Biochemist: The target is a ProQ/FinO domain-containing protein from Betaproteobacteria: MPNIPQHRDPVLAQLIAAYPAFRDTRPLALGIHKLIMAAHPEIDKGALRKTLQRYTAATKYLKAIAAGGARFGLDGQPAGEITAEQQKQAADSVKERFRKQAEQRREMLKAQEHQTKLNQLVDKFKQR

The starting antibody Fv is: VH: QVQLQESGPGLVKPSQTLSLTCTVSAYFIDGPDDWNWIRQHPGKGLEWIGYIDMFDDTNYNPSLKSRVTISRDTSKNQFSLKLSSVTAADTAVYYCARRGGRGGSFSWGQGTTLTVSS VL: DIQMTQSPSSLSASVGDRVTITCRASQNIDDEFAWYQQKPGKVPKPLIYSATNLQSGVPSRFSGSGSGTDFTLTISSLQPEDVATYFCHQSYSDPLTFGAGTKLELK

Predicted structure:
């Protein structure tokens, strides 16, 4: 079996092992938590809430929503649709996360360049 | 972006029950987010009232718990606040707000003013 | 309950000044902490999430620092549009609580 993510989310690991919708990061049917609890009454409700909050907030899941199309139940069958508004909101969120990552990378490269110039200036003074 | 719109009566008499509704667009309320009510008294700070989660479990500010009911109607994509036995001290701007997965930040509604006056 | 103590309660500063606002939690809240800006007649606007992360669309002159119990919002060079009330907020445990606010005015 592949390794569980670094956060060691046993509920997520269980859902990925059991269901293609989680394994493939498919858009989830509305009310998926009710289906999960019916199928897995041993899962703690609080733990499931935390798992689903983290999972649906992840960039990978938002990309799946942004792609549009159907939502899926636990049986892997279509169960509802992603609305155009939901799709746009997910796409905007993904775009903003990418913009933020690009900004952070640019700031890191600027800091690296500044350090390089500072080192070059220090070397000049040493040669004097 | 998540859009949240509060609606309610604007004016309520003392001892009555305040009833507010938040209409959610661009998100579905039958998902994993927490759906909050927050209020702000005139010229003052923010007071968290409570939330309802995906399991219809509620958590209320202990200072208001005896008078508060938060509920949701997933078919209308709405959630509601009832605050019983209101007094002039309950006069405030009431906000609905979504709290989702990252860092505890709220997405706020537009706010609706409630005045309790005889 | 976690109490959030902001200071100062108000301050005046000139354009270009470095402004610092602090918030202390009554117990450790890790980084489950946010800053909000509220202009008169407007809804609160998120500035900083998870203590240090700048919210999308917020100018880079704003920054947040701290973890645990002591948190700071810094405006590196005050601009006229930064006149507002600033609130801190903890999301570590219920009941969720806010600081009393810091009213920032222009000299």

Structural biologist: All the structures and effects on binding here are computed predictions, not measurements.

Biochemist: Numbering sequentially along each chain, what does heavy Ala26Lys/Pro32Met do?

Structural biologist: This variant is expected to be a stronger binder than the start and becomes the baseline. Both mutations lie in CDR-H1. Lys26 still rests against target Glu85, but its backbone hydrogen bond moves from there to target Gln89. Met32 keeps proline's packing with target Leu52 and Thr56 and the backbone bond to Gln53. Elsewhere, heavy Tyr51 gains packing and a hydrogen bond with target Arg49, while heavy Phe28 leaves target Leu30. Neither mutation can be credited alone.

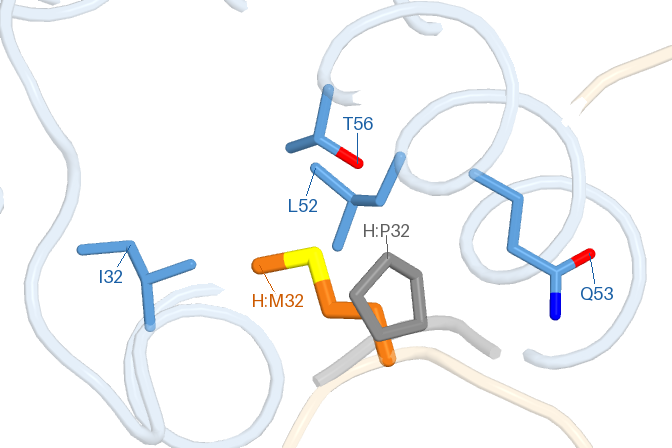
Heavy Pro32Met beside target Ile32, Leu52, Gln53 and Thr56, with the old side chain gray, the new one orange and target residues blue. Each close-up shows one of several predicted models, with close polar atoms joined by dashes; only those that persist from model to model count as bonds in the text.

Biochemist: What about adding heavy Ile29Glu/Arg99Gln?

Structural biologist: The calculation strongly favors it, and both mutations carry forward. In CDR-H1, Ile29 has no stable contact, whereas Glu29 hydrogen-bonds to target Gln89. In CDR-H3, Arg99 sits near target Arg49, so neutral Gln99 probably relieves repulsion, though it makes no lasting contact itself. The antibody also shifts, with heavy Phe28 reaching target Gln89, and heavy Asp30 touching target Leu30 and hydrogen-bonding to target Tyr61. Any of these changes could contribute.

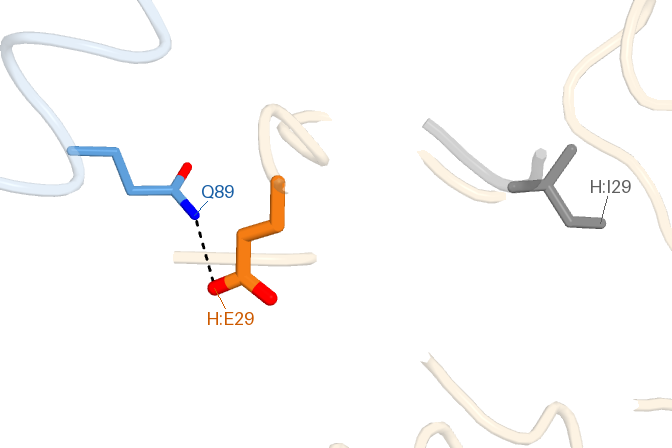
Heavy Ile29Glu and target Gln89, with the old binder laid onto the new pose.

Biochemist: And heavy Phe28Asn on its own?

Structural biologist: It outperforms the baseline in silico and is kept. Asn28 lies against the same target residues as phenylalanine: Glu85, Gln86 and Gln89. That helical surface is polar, so a small amide plausibly suits it better than a hydrophobic ring. Along the loop, heavy Asp30 trades packing on target Leu30 for Tyr61, and heavy Met32 settles against target Gln53.

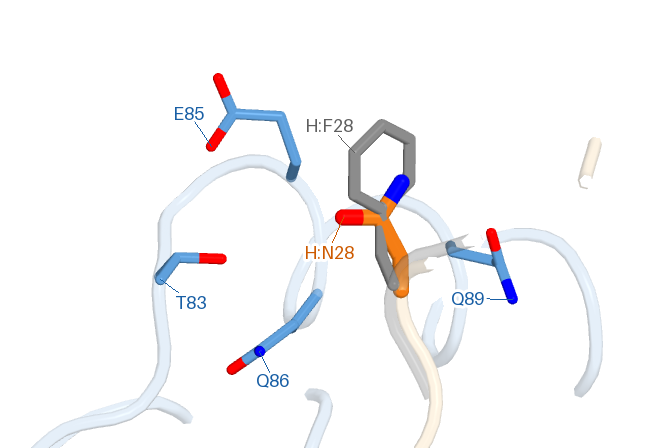
Heavy Phe28Asn with target Thr83, Glu85, Gln86 and Gln89.

Biochemist: How does heavy Asn28Phe/Met54Val fare?

Structural biologist: It is expected to be a much weaker binder, so the baseline stays. Met54, in CDR-H2, lies across target His33, Arg49 and Gln53. The shorter, branched valine keeps only the packing and backbone hydrogen bond with His33. Phe28 touches the same residues as Asn28, but heavy Glu29 loses its bond to target Gln89. Restoring phenylalanine undoes a favored mutation, and valine's shorter reach may add to the cost.

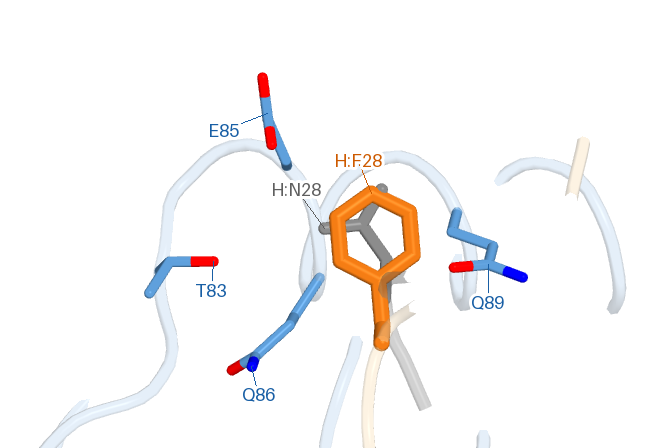
Heavy Asn28Phe with target Thr83, Glu85, Gln86 and Gln89.

Biochemist: What happens with heavy Glu29Ser/Met54Gln?

Structural biologist: The pair is strongly disfavored by the calculation and is dropped. Ser29 only grazes target Gln86 and Gln89, apparently too short for glutamate's hydrogen bond. Gln54 merely brushes target Leu30, giving up methionine's contacts with His33, Arg49 and Gln53. Glutamine is about as long as methionine, so nonpolar character may matter there too, although the two mutations' effects can't be separated.

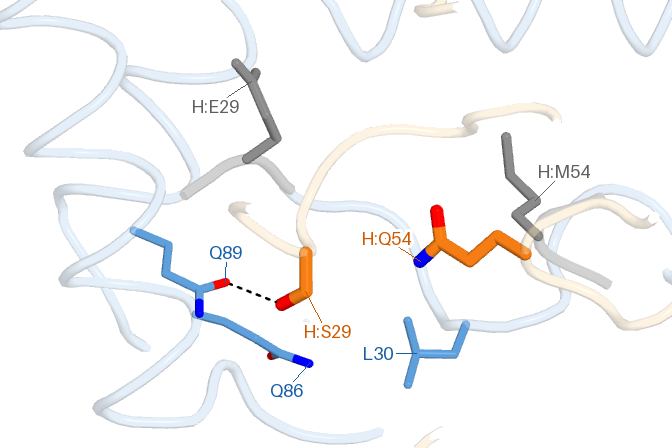
Heavy Glu29Ser/Met54Gln with target Leu30, Gln86 and Gln89, the old binder laid onto the new pose.

Biochemist: On the light chain, what does Tyr49Asp/Ser56Lys do?

Structural biologist: It comes out about level in silico, and the baseline is unchanged. Light Tyr49, a framework residue, only skims target Lys100, and aspartate there finds no steady partner. In CDR-L2, Lys56 leans on target Glu96 as serine does, without a salt bridge despite the opposite charges. Light Asn53 gains a hydrogen bond to target Lys100, with no evident net benefit.

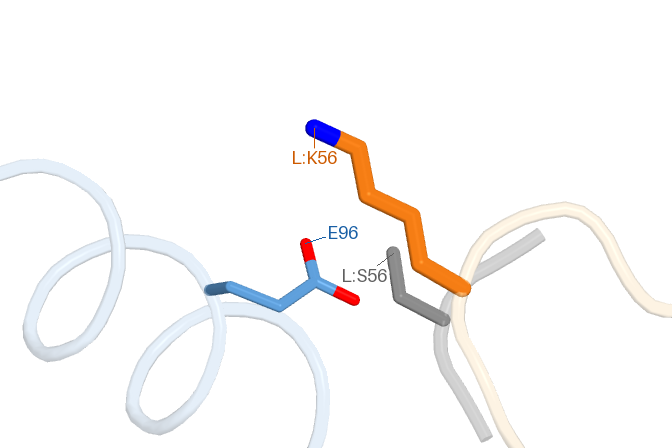
Light Ser56Lys with target Glu96.

Biochemist: And heavy Asp34Tyr together with light Tyr49Glu?

Structural biologist: That variant underperforms by a wide margin in silico and is set aside. In the baseline, heavy Asp34 in CDR-H1 forms a salt bridge with target Arg49 and a hydrogen bond to Gln53, while light Tyr49 hardly meets the target. The variant can't be placed reliably, so its contacts are unknown. Swapping a paired charge for a bulky neutral ring seems the likelier cause, but that is an inference.

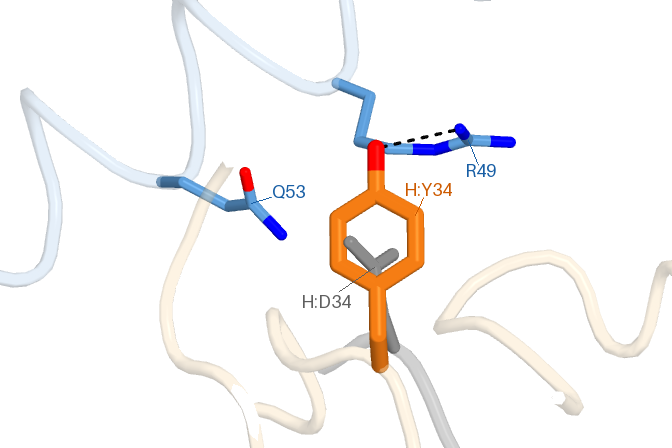
Heavy Asp34Tyr with target Arg49 and Gln53.

Biochemist: What comes of heavy Asp30Ile with light Leu54Phe?

Structural biologist: A much weaker binder is expected, and neither mutation is kept. Heavy Asp30 packs against and hydrogen-bonds to target Tyr61, and forms a salt bridge with Arg71. Isoleucine can't make those polar bonds and holds no stable contact. In CDR-L2, Phe54 loses leucine's backbone bond to target Lys100 and just brushes Lys100 and Gln104. Heavy Asn28 and Glu29 also let go of target Gln89, and heavy Met32 stops packing on Gln53. A new salt bridge from light Glu32 to target Lys50 evidently doesn't compensate.

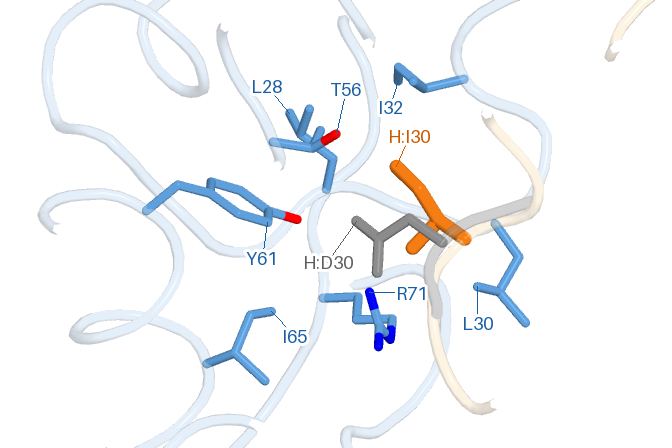
Heavy Asp30Ile with target residues including Leu30, Thr56, Tyr61 and Arg71.

Biochemist: How about heavy Gly31Val/Met54Val?

Structural biologist: The calculation strongly disfavors it, so the baseline holds. Gly31 in CDR-H1 lightly touches target His33, and Val31 has no steady contact. Val54 again keeps His33 but loses target Arg49 and Gln53. The antibody shifts, separating heavy Glu29 from target Gln89 and heavy Asp30 from target Tyr61. Glycine may permit a loop shape that valine resists, but the lost methionine packing could equally be responsible.

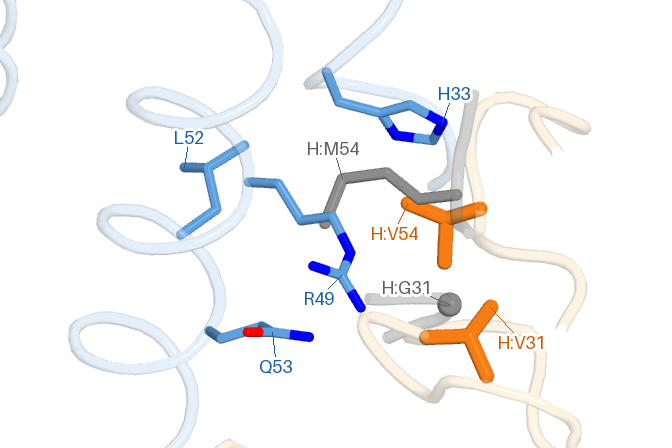
Heavy Gly31Val/Met54Val with target His33, Arg49, Leu52 and Gln53.

Biochemist: And heavy Met54His/Gly104Ser?

Structural biologist: It falls far below the baseline in silico and is discarded. No dependable pose emerges, so there are no new contacts to explain the result. A rigid, polar histidine may fit poorly where flexible methionine spans target His33, Arg49 and Gln53. Gly104 has no lasting target contact, but serine there could still alter the shape of CDR-H3.

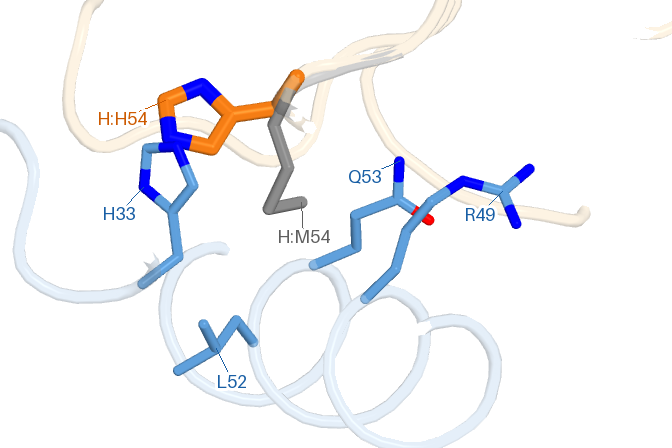
Heavy Met54His with target His33, Arg49, Leu52 and Gln53, the variant laid onto the earlier design's pose.

Biochemist: What does heavy Tyr51Trp do alone?

Structural biologist: It is expected to be a far weaker binder, so tyrosine stays. Tyr51, in CDR-H2, lies against target Arg49 and hydrogen-bonds to it. Tryptophan makes no stable contact, perhaps because it is larger and lacks the hydroxyl. The effect reaches CDR-H1, where heavy Glu29 loses its bond to target Gln89, and heavy Asn28 gains a backbone bond to Gln89 but leaves Glu85.

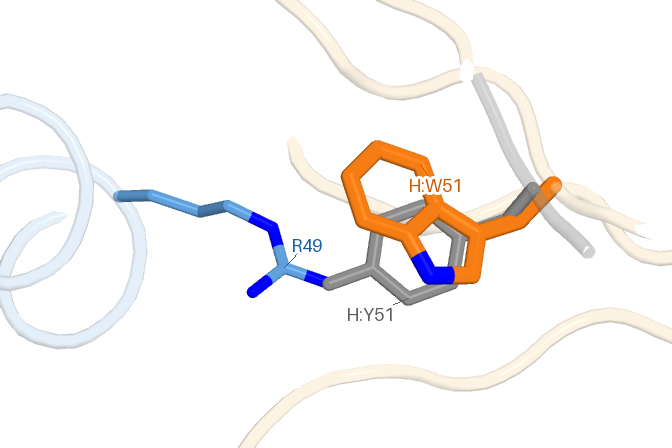
Heavy Tyr51Trp with target Arg49.

Biochemist: And heavy Asp30Val?

Structural biologist: This one is heavily disfavored by the calculation and isn't adopted. Valine touches target Leu30 but gives up aspartate's interactions with Tyr61 and Arg71. Its neighbors loosen too: heavy Asn28 leaves target Glu85, Glu29 loses its bond to target Gln89, and Met32 no longer packs on target Gln53. As a single mutation, it shows that position 30 matters in the model, probably because the carboxylate anchors the loop.

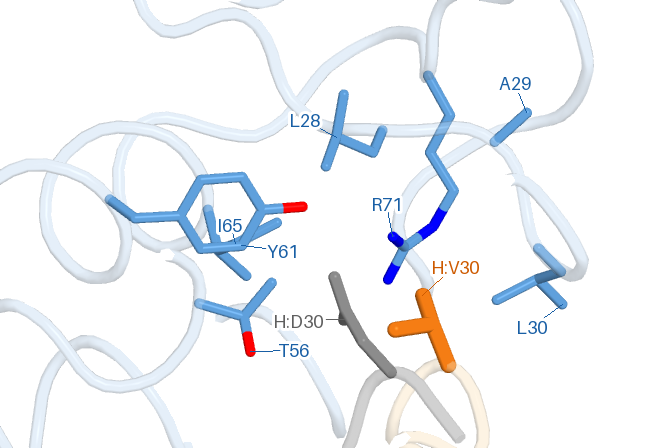
Heavy Asp30Val with target residues including Leu30, Thr56, Tyr61 and Arg71.

Biochemist: What about light Ser56Asn?

Structural biologist: Predicted binding is essentially unchanged, and the baseline keeps serine. Asn56 still rests on target Glu96 and adds a hydrogen bond to Lys100, while light Tyr92 gains a backbone bond to target Lys50. The contacts don't explain the lack of gain, though bonds to flexible lysines may do little more than replace bonds to water.

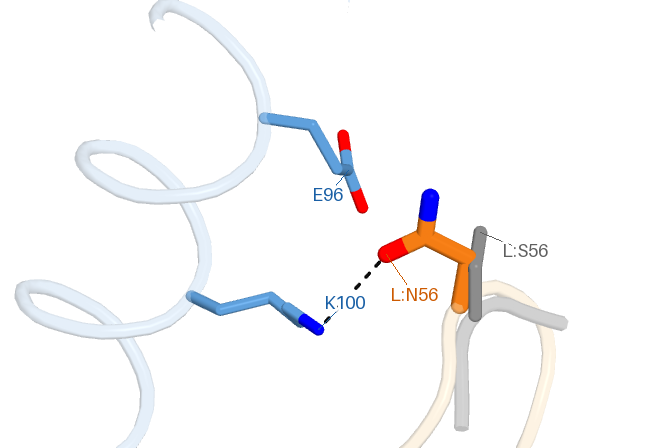
Light Ser56Asn with target Glu96 and Lys100.

Biochemist: How does heavy Asp53Tyr fare?

Structural biologist: It greatly underperforms in silico and isn't carried forward. Asp53, in CDR-H2, sits against target Arg49 and forms a salt bridge with it. The variant's placement is too uncertain to read contacts from, but tyrosine removes the charge and adds bulk, and either could disrupt the cluster around that arginine.

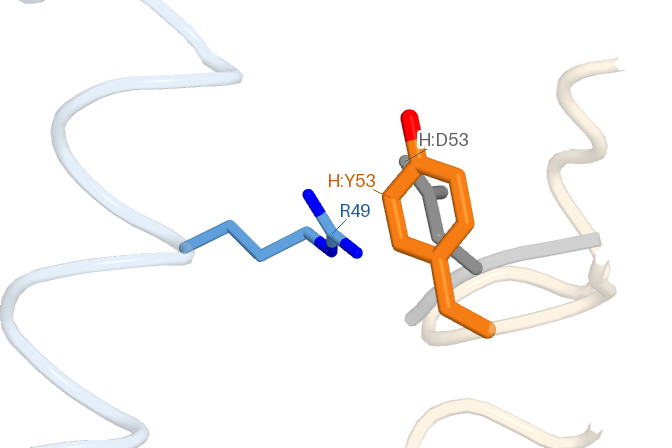
Heavy Asp53Tyr with target Arg49.

Biochemist: Which design is best overall?

Structural biologist: The one carrying heavy Ala26Lys/Phe28Asn/Ile29Glu/Pro32Met/Arg99Gln, with the light chain unchanged. It is expected to be a much stronger binder than the start, and its interface is predicted with confidence. Its sequence is: VH: QVQLQESGPGLVKPSQTLSLTCTVSKYNEDGMDDWNWIRQHPGKGLEWIGYIDMFDDTNYNPSLKSRVTISRDTSKNQFSLKLSSVTAADTAVYYCARQGGRGGSFSWGQGTTLTVSS VL: DIQMTQSPSSLSASVGDRVTITCRASQNIDDEFAWYQQKPGKVPKPLIYSATNLQSGVPSRFSGSGSGTDFTLTISSLQPEDVATYFCHQSYSDPLTFGAGTKLELK

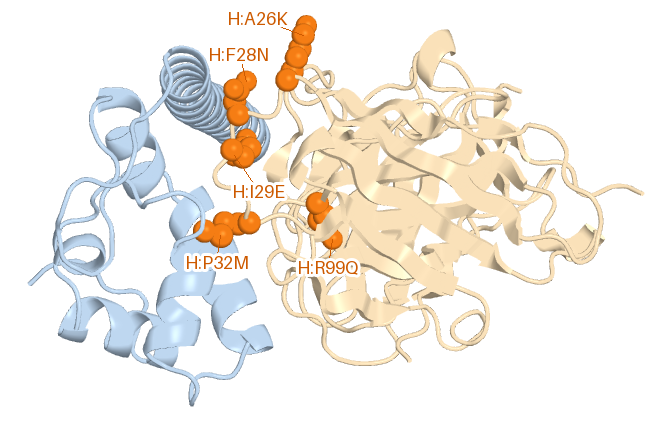
The whole final complex, with the target pale blue, the binder pale orange and side chains that differ from the start as orange spheres.

Biochemist: So what does this target want from a binder?

Structural biologist: The predictions favor an acidic surface on heavy CDR-H1 and CDR-H2 facing the target's basic residues. Target Arg49 is central, held by heavy Asp34, Asp53 and Tyr51. Heavy Asp30 pairs with target Tyr61 and Arg71. The polar helix around target Gln89 appears to suit polar partners, namely heavy Asn28 and Glu29. Flexible methionines supply packing, heavy Met32 against target Leu52, Gln53 and Thr56, and heavy Met54 against target His33, Arg49 and Gln53. Heavy Phe55 covers target His33, Met37 and Lys45, and heavy Asp57 pairs with that lysine, though no variant tests either.

The calculations argue against hydrophobic replacements for heavy Asp30, phenylalanine at heavy 28, tryptophan at heavy 51 and tyrosine at heavy 53. With less certainty, because those mutations come in pairs, they also argue against replacing heavy Gly31, Asp34 or Met54, or keeping a positive charge at heavy 99. The light-chain variants that only adjust contacts near target Glu96 and Lys100 offer no predicted gain.